# A nanobody against the helical face of a sigma factor

The surface this nanobody covers lies on two helices of a Streptosporangiaceae sigma factor. One offers mostly small and nonpolar side chains, while the other mixes leucines with acidic and polar residues.

Target sequence, possibly a single domain: MSGVEHDFGAFVAARATSLLRVAYLACGDETEAEDLLQTALERTYRKWDRVDHDNPEPYVRRVIVNAAISRARRRAVLSIVPMHSPPERPARGGGPG

Starting nanobody (VHH): EVQLVESGGGLVQAGGSLRLSCVASGIASKLRFMAWYRQPPGNERDWVATIYRYFPFYADSVKGRFTVSRDNAKNTLYLQMNSLEPEDTATYYCWDNGNKIWGQGTLVTVSS

Computed backbone of the complex, before any changes:
Amino acid sequence: MSGVEHDFGAFVAARATSLLRVAYLACGDETEAEDLLQTALERTYRKWDRVDHDNPEPYVRRVIVNAAISRARRRAVLSIVPMHSPPERPARGGGPG
Amino acid sequence: EVQLVESGGGLVQAGGSLRLSCVASGIASKLRFMAWYRQPPGNERDWVATIYRYFPFYADSVKGRFTVSRDNAKNTLYLQMNSLEPEDTATYYCWDNGNKIWGQGTLVTVSS
Repeated sequence: MSGVEHDFGAFVAARATSLLRVAYLACGDETEAEDLLQTALERTYRKWDRVDHDNPEPYVRRVIVNAAISRARRRAVLSIVPMHSPPERPARGGGPG
Repeated sequence: EVQLVESGGGLVQAGGSLRLSCVASGIASKLRFMAWYRQPPGNERDWVATIYRYFPFYADSVKGRFTVSRDNAKNTLYLQMNSLEPEDTATYYCWDNGNKIWGQGTLVTVSS
């Protein structure tokens, strides 16, 4: 069943903001998050005829996360800097709030 | 307030080319997701192309013939349309996803 997201353009219009948030959570950096989302959209676009058009978002989220892992591993290989810490959730803050 | 103004439409023979422009006035730093849509006479508005930052995506019907691009210094989105066919006849609209704003449209007529 193809709702409002049956073509790639409609999907992007409906989901882009939430997907950017997923990318940010995966890497912790706003600029890198935009790069990750761009990569994920490109890959989803190339495989659009094979993606479940009724529910494409889980596929795209997986592409984002995998791209984030690959970038973190490449960064670790090219530098001595330790692997990136787990994505920061809303900080538990220093105290009540 | 952001406004979008399209231009470049007109009458062209099949096989010809046109370049559309969409100038954004107002808050230009939000031009991350922009798109072209078109509305053929008597039909619904159809997606044509989207650009995220500088990466383009196309509807199957225009892939290979149309190129979307942008110039952030001029706050302008472009659509280069080559190998035009009569079914490309439509009013073309610019869309800014961030502000949820449409332009007024520019008419493209492709004659046989």

Numbering runs sequentially along each chain, without an antibody scheme. All structures and binding effects here are computed, and none was measured. Each step mutates the template, meaning the best binder so far.

## CDR2 aromatics and CDR3

Step 1 is Y52S+Y58F. Binder Y52 rests against target L37 and Q38, and the backbone of Y58 hydrogen-bonds to target Y45. With these mutations, predicted binding drops sharply. The variant cannot be placed reliably on the target. Losing the ring at 52 is a plausible cause, but the two changes are not tested separately.

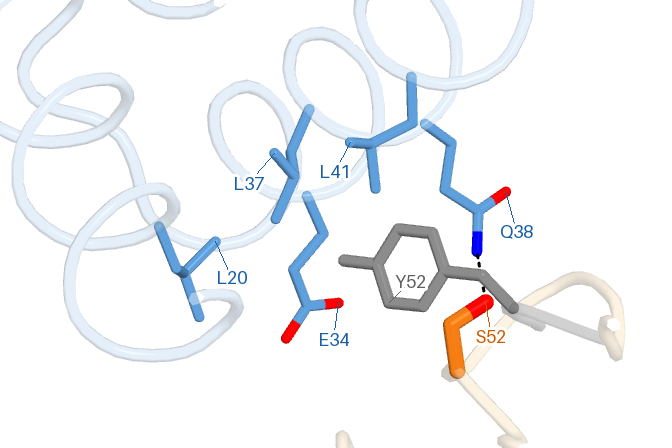
Y52S beside target L20, E34, L37, Q38 and L41, with the old side chain gray, the new one orange and target residues blue. Only one of the repeated predictions is pictured each time, with dashes for its possible hydrogen bonds; the text follows the consensus of the predictions, so the two can differ.

Step 2, F55L, replaces a ring lying against target Q38 and E42. The variant roughly matches the template in predicted binding and is not kept. The binder shifts, with L55 meeting target L41 and E42. Gains elsewhere, including a hydrogen bond from T50 to target G9, may offset losses such as the R53 salt bridge to target E34.

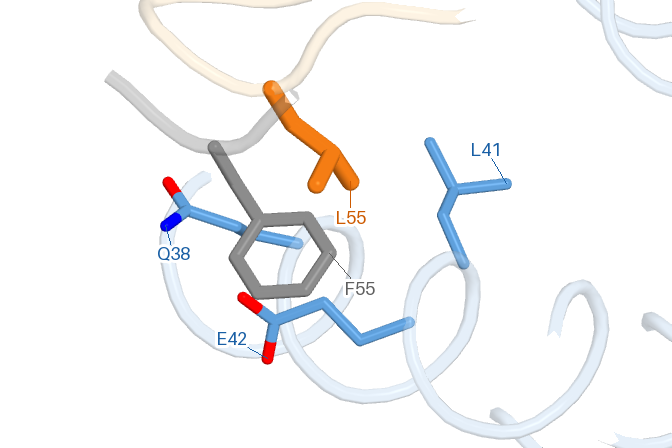
F55L with target Q38, L41 and E42.

Step 3, F55Y+N97I, alters that same ring along with CDR3's N97, which contacts target A13. The computed call: far worse. No dependable pose emerges, so the contacts cannot show whether the added hydroxyl, the lost amide or both are responsible.

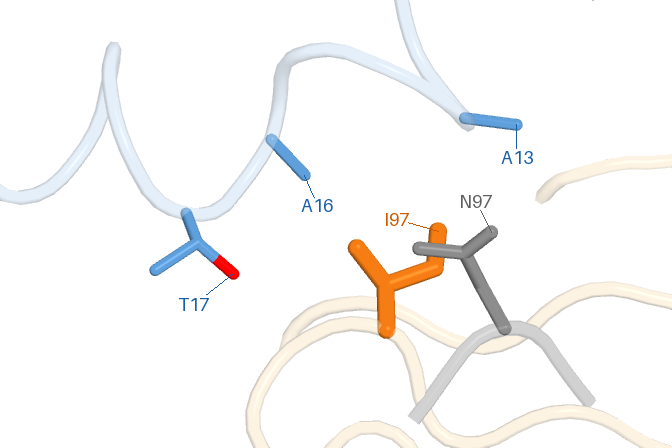
N97I with target A13, A16 and T17.

## CDR1 across the two helices

Step 4 is R32N. Binder R32 lies against target E34 and forms a salt bridge with it. Make this mutation, and predicted binding goes down. N32 finds no lasting contact, and neighbouring F33 loses target L37 and L41. The short, polar side chain probably leaves this edge of the loop unsupported.

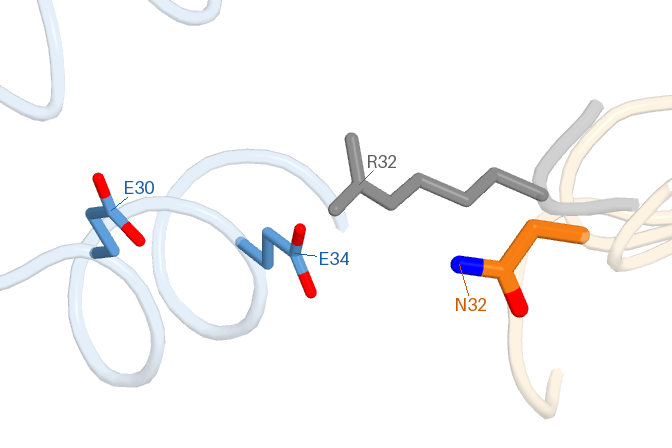
R32N with target E30 and E34.

Step 5, F33A, shortens a side chain that spans target V12, A16, L37 and L41. This variant is predicted to outperform the template and replaces it. A33 only grazes target V12 and A16, but the binder resettles: Y37 reaches target A13, W47 trades target F8 for A10, and T50 hydrogen-bonds to the backbone of target G9. Binder F57 gives up target L41, and Y58 its bond to target Y45. The bulky ring may have been holding the framework away from the first helix.

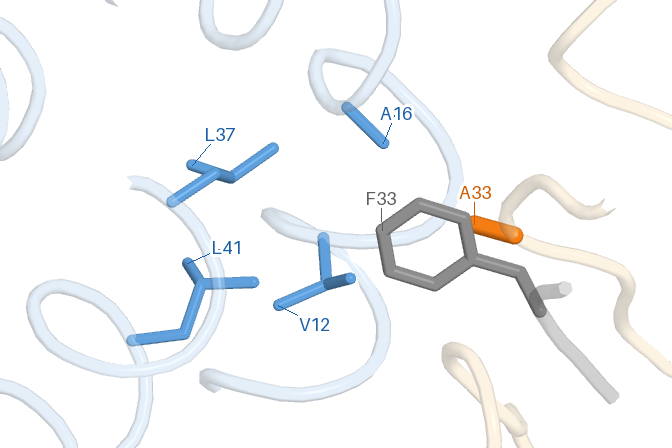
F33A with target V12, A16, L37 and L41.

Step 6 is R32I+G98A. In the new pose, R32 touches target L20 and pairs with target E34, while G98 in CDR3 skims target T17. The predicted call: better, and both mutations are carried forward. I32 leans on target E34, binder K30 takes over the salt bridge, and F57 gains target V12. A98 remains at the fringe of target T17. Unlike asparagine earlier, isoleucine keeps position 32 in contact, which may help, though neither mutation can be credited alone.

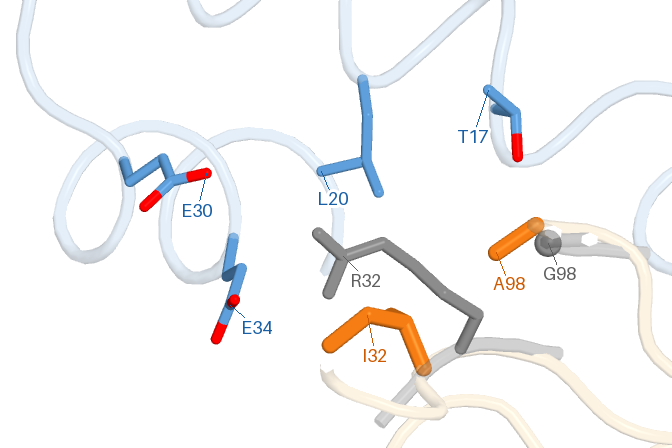
R32I+G98A with target T17, L20, E30 and E34.

## The CDR2 tip

Step 7 repeats F55L, with the ring now against target E42 and Y45. When the mutation is made in this template, predicted binding goes up, and L55 is kept. Leucine retains target E42, while binder F57 loses target V12, so the contacts do not explain the gain. The contrast with step 2 suggests that a mutation's value depends on the surrounding sequence and pose.

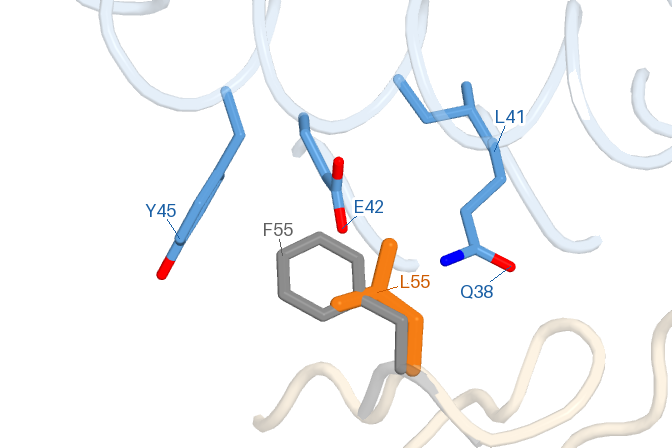
F55L with target Q38, L41, E42 and Y45.

## The face against the first helix

Step 8 is T50H. Binder T50 sits against target G9, V12 and A13 and hydrogen-bonds to that glycine's backbone. The variant falls far below the template in predicted binding and has no credible pose. An imidazole ring is probably too large where the helix comes this close.

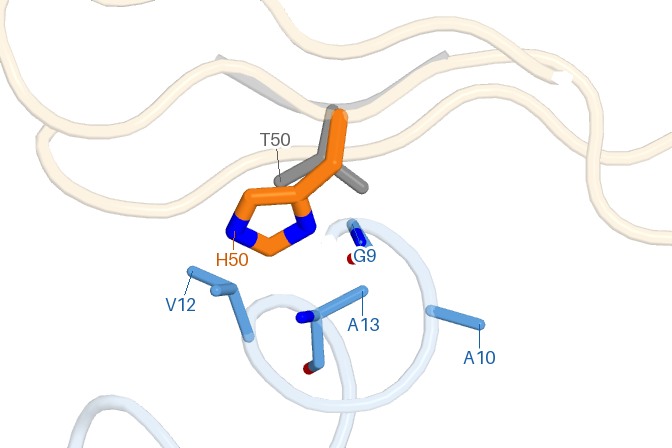
T50H, laid onto the earlier design's pose, with target G9, A10, V12 and A13.

Step 9, A35V, enlarges a binder residue that just brushes target A13. The modelled call: worse. V35 makes fuller contact with that alanine, but Y37 loses its contact there, W95 loses its hydrogen bond to the same residue's backbone, and N97 leaves target A16. The extra bulk seems to displace more useful interactions.

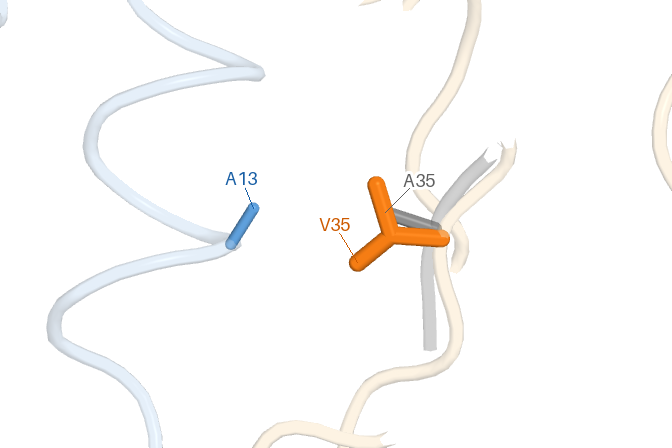
A35V with target A13.

## CDR2 and the adjoining surface

Step 10 is R53D. Binder R53 lies along target E34, hydrogen-bonds to its backbone and to target Q38, and forms a salt bridge with target D35. Reverse the charge, and predicted binding stays about level, so the template stands. D53 keeps only a glancing contact with target Q38. The arginine's polar interactions may be worth little because water competes for them.

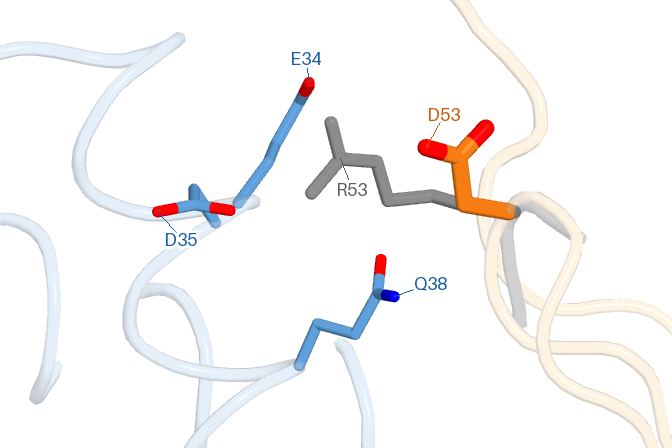
R53D with target E34, D35 and Q38.

Step 11, Y52R, replaces a tyrosine that covers target L37, Q38 and L41 and hydrogen-bonds to the backbone of target E34. The variant is predicted to underperform the template by a wide margin, and its placement is uncertain. A flexible, charged side chain is likely a poor partner for the target's leucines.

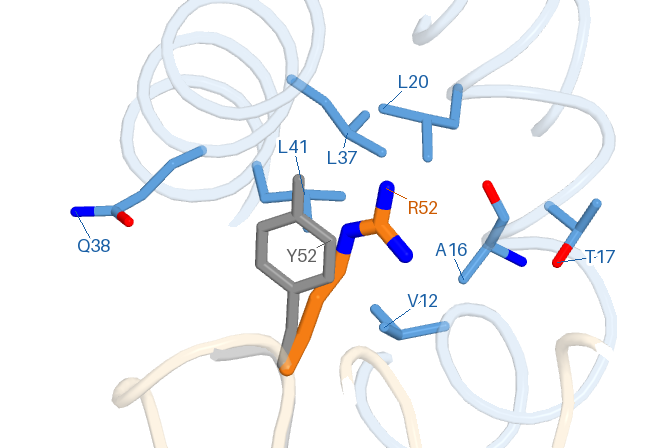
Y52R, laid onto the earlier design's pose, with target V12, A16, T17, L20, L37, Q38 and L41.

Step 12, A35Y, returns to the binder alanine in light contact with target A13. The computed call: far worse, with no trustworthy pose. Together with the valine result, this suggests that the penalty here grows with side-chain size.

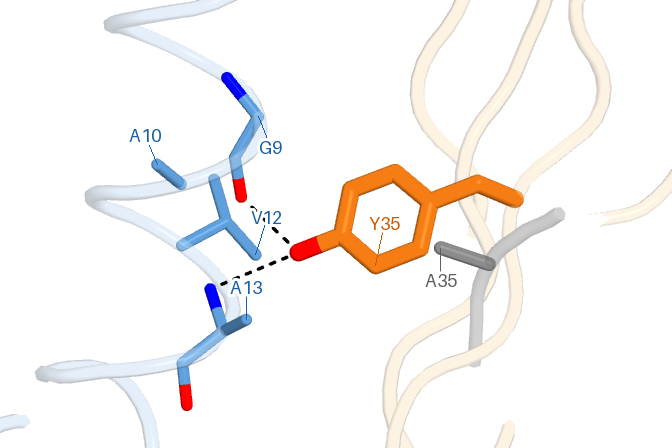
A35Y with target G9, A10, V12 and A13.

Step 13, R53L, swaps the arginine facing target E34, D35 and Q38 for a nonpolar residue. With this change, predicted binding hardly moves, and the template keeps R53. L53 still touches target E34, but the polar bonds are gone and binder Y54 no longer rests on target Q38. As with aspartate, the positive charge appears dispensable.

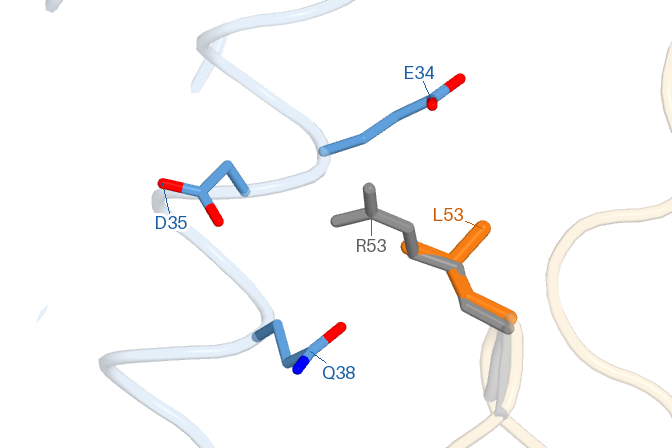
R53L with target E34, D35 and Q38.

Step 14 is Y54L. Binder Y54 both leans on and hydrogen-bonds to target Q38. The variant is about equal to the template in modelled binding and is not adopted. L54 has no consistent target contact, which suggests that the tyrosine's interactions add little.

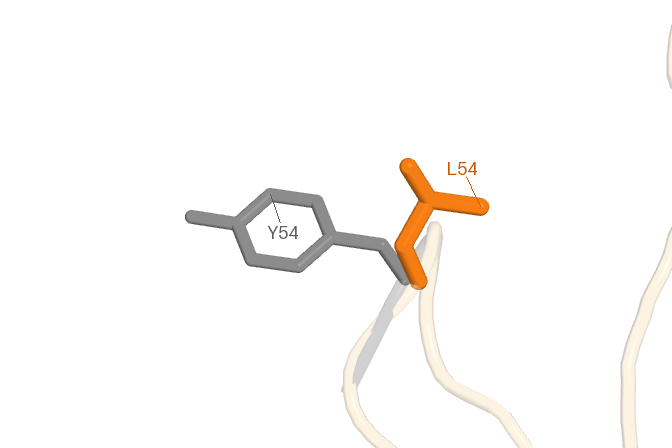
Y54L, with the old binder laid onto the new pose and no target residue near enough to draw.

Step 15, F57Y, adds a hydroxyl to the ring set against target F8, G9 and Y45. The predicted call: no real difference, so F57 stays. Y57 keeps the same partners, while binder K30 settles against target E34 and Y54 loses its packing with target Q38. The shared ring probably does the work.

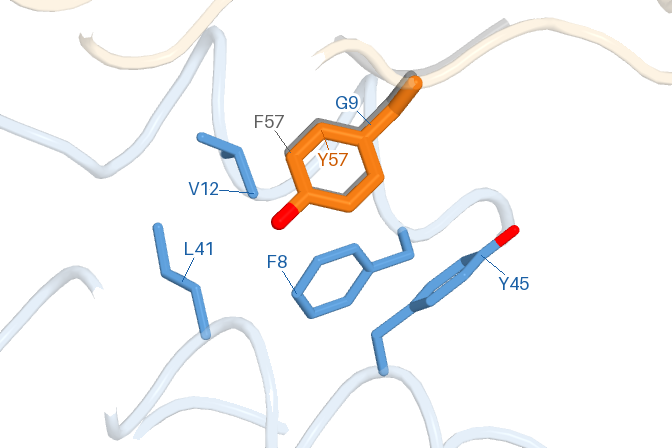
F57Y with target F8, G9, V12, L41 and Y45.

Step 16, Y52L, changes the tyrosine that contacts target L37, Q38, L41 and the E34 backbone. With leucine here, predicted binding falls, and the mutation is dropped. L52 touches target V12 and L41, and the backbone of binder A98 gains a hydrogen bond to target T17. Leucine costs less than arginine, probably because it suits the nonpolar patch, but it lacks tyrosine's reach and hydroxyl.

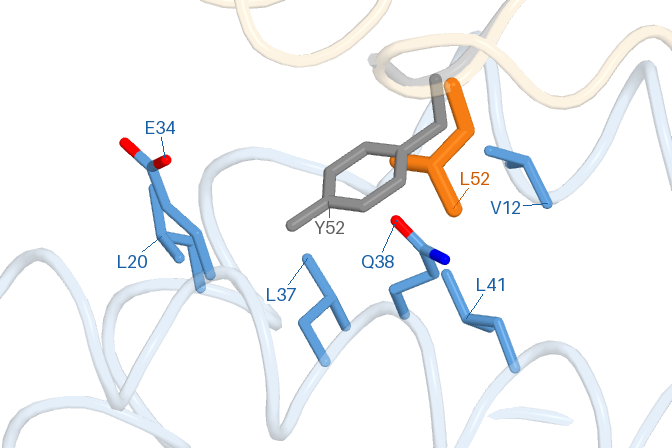
Y52L with target V12, L20, E34, L37, Q38 and L41.

## The whole interface

The best design carries R32I+F33A+F55L+G98A, from steps 5, 6 and 7. It is predicted to bind far better than the starting nanobody, and its interface is modelled with confidence.

Final sequence: EVQLVESGGGLVQAGGSLRLSCVASGIASKLIAMAWYRQPPGNERDWVATIYRYLPFYADSVKGRFTVSRDNAKNTLYLQMNSLEPEDTATYYCWDNANKIWGQGTLVTVSS

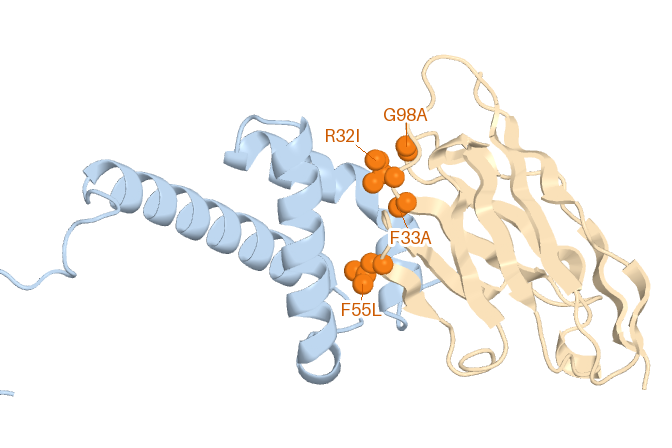
The final complex, with the target pale blue, the binder pale orange and side chains that differ from the start as orange spheres.

The predictions favor a binder that fits closely against the first helix around target G9 and A13. That means small side chains at binder positions 33 and 35 and a compact hydrogen-bonding threonine at 50. Around them, binder Y37 and W47 supply aromatic packing, while W95 and N97 bond to the target backbone.

On the second helix, the predictions favor tyrosine at binder 52, covering the target's leucines and reaching its backbone. Binder I32 and K30 engage target E34, although I32 is tested only together with A98. Leucine is preferred to phenylalanine at binder 55 in this pose, and either phenylalanine or tyrosine serves at 57. Binder positions 53 and 54 tolerate the replacements tried, despite their polar contacts.

The changes to avoid, according to the predictions, are extra bulk at binder 33, 35 or 50, a short polar residue at 32 that loses touch with the target, and removal of the tyrosine at 52.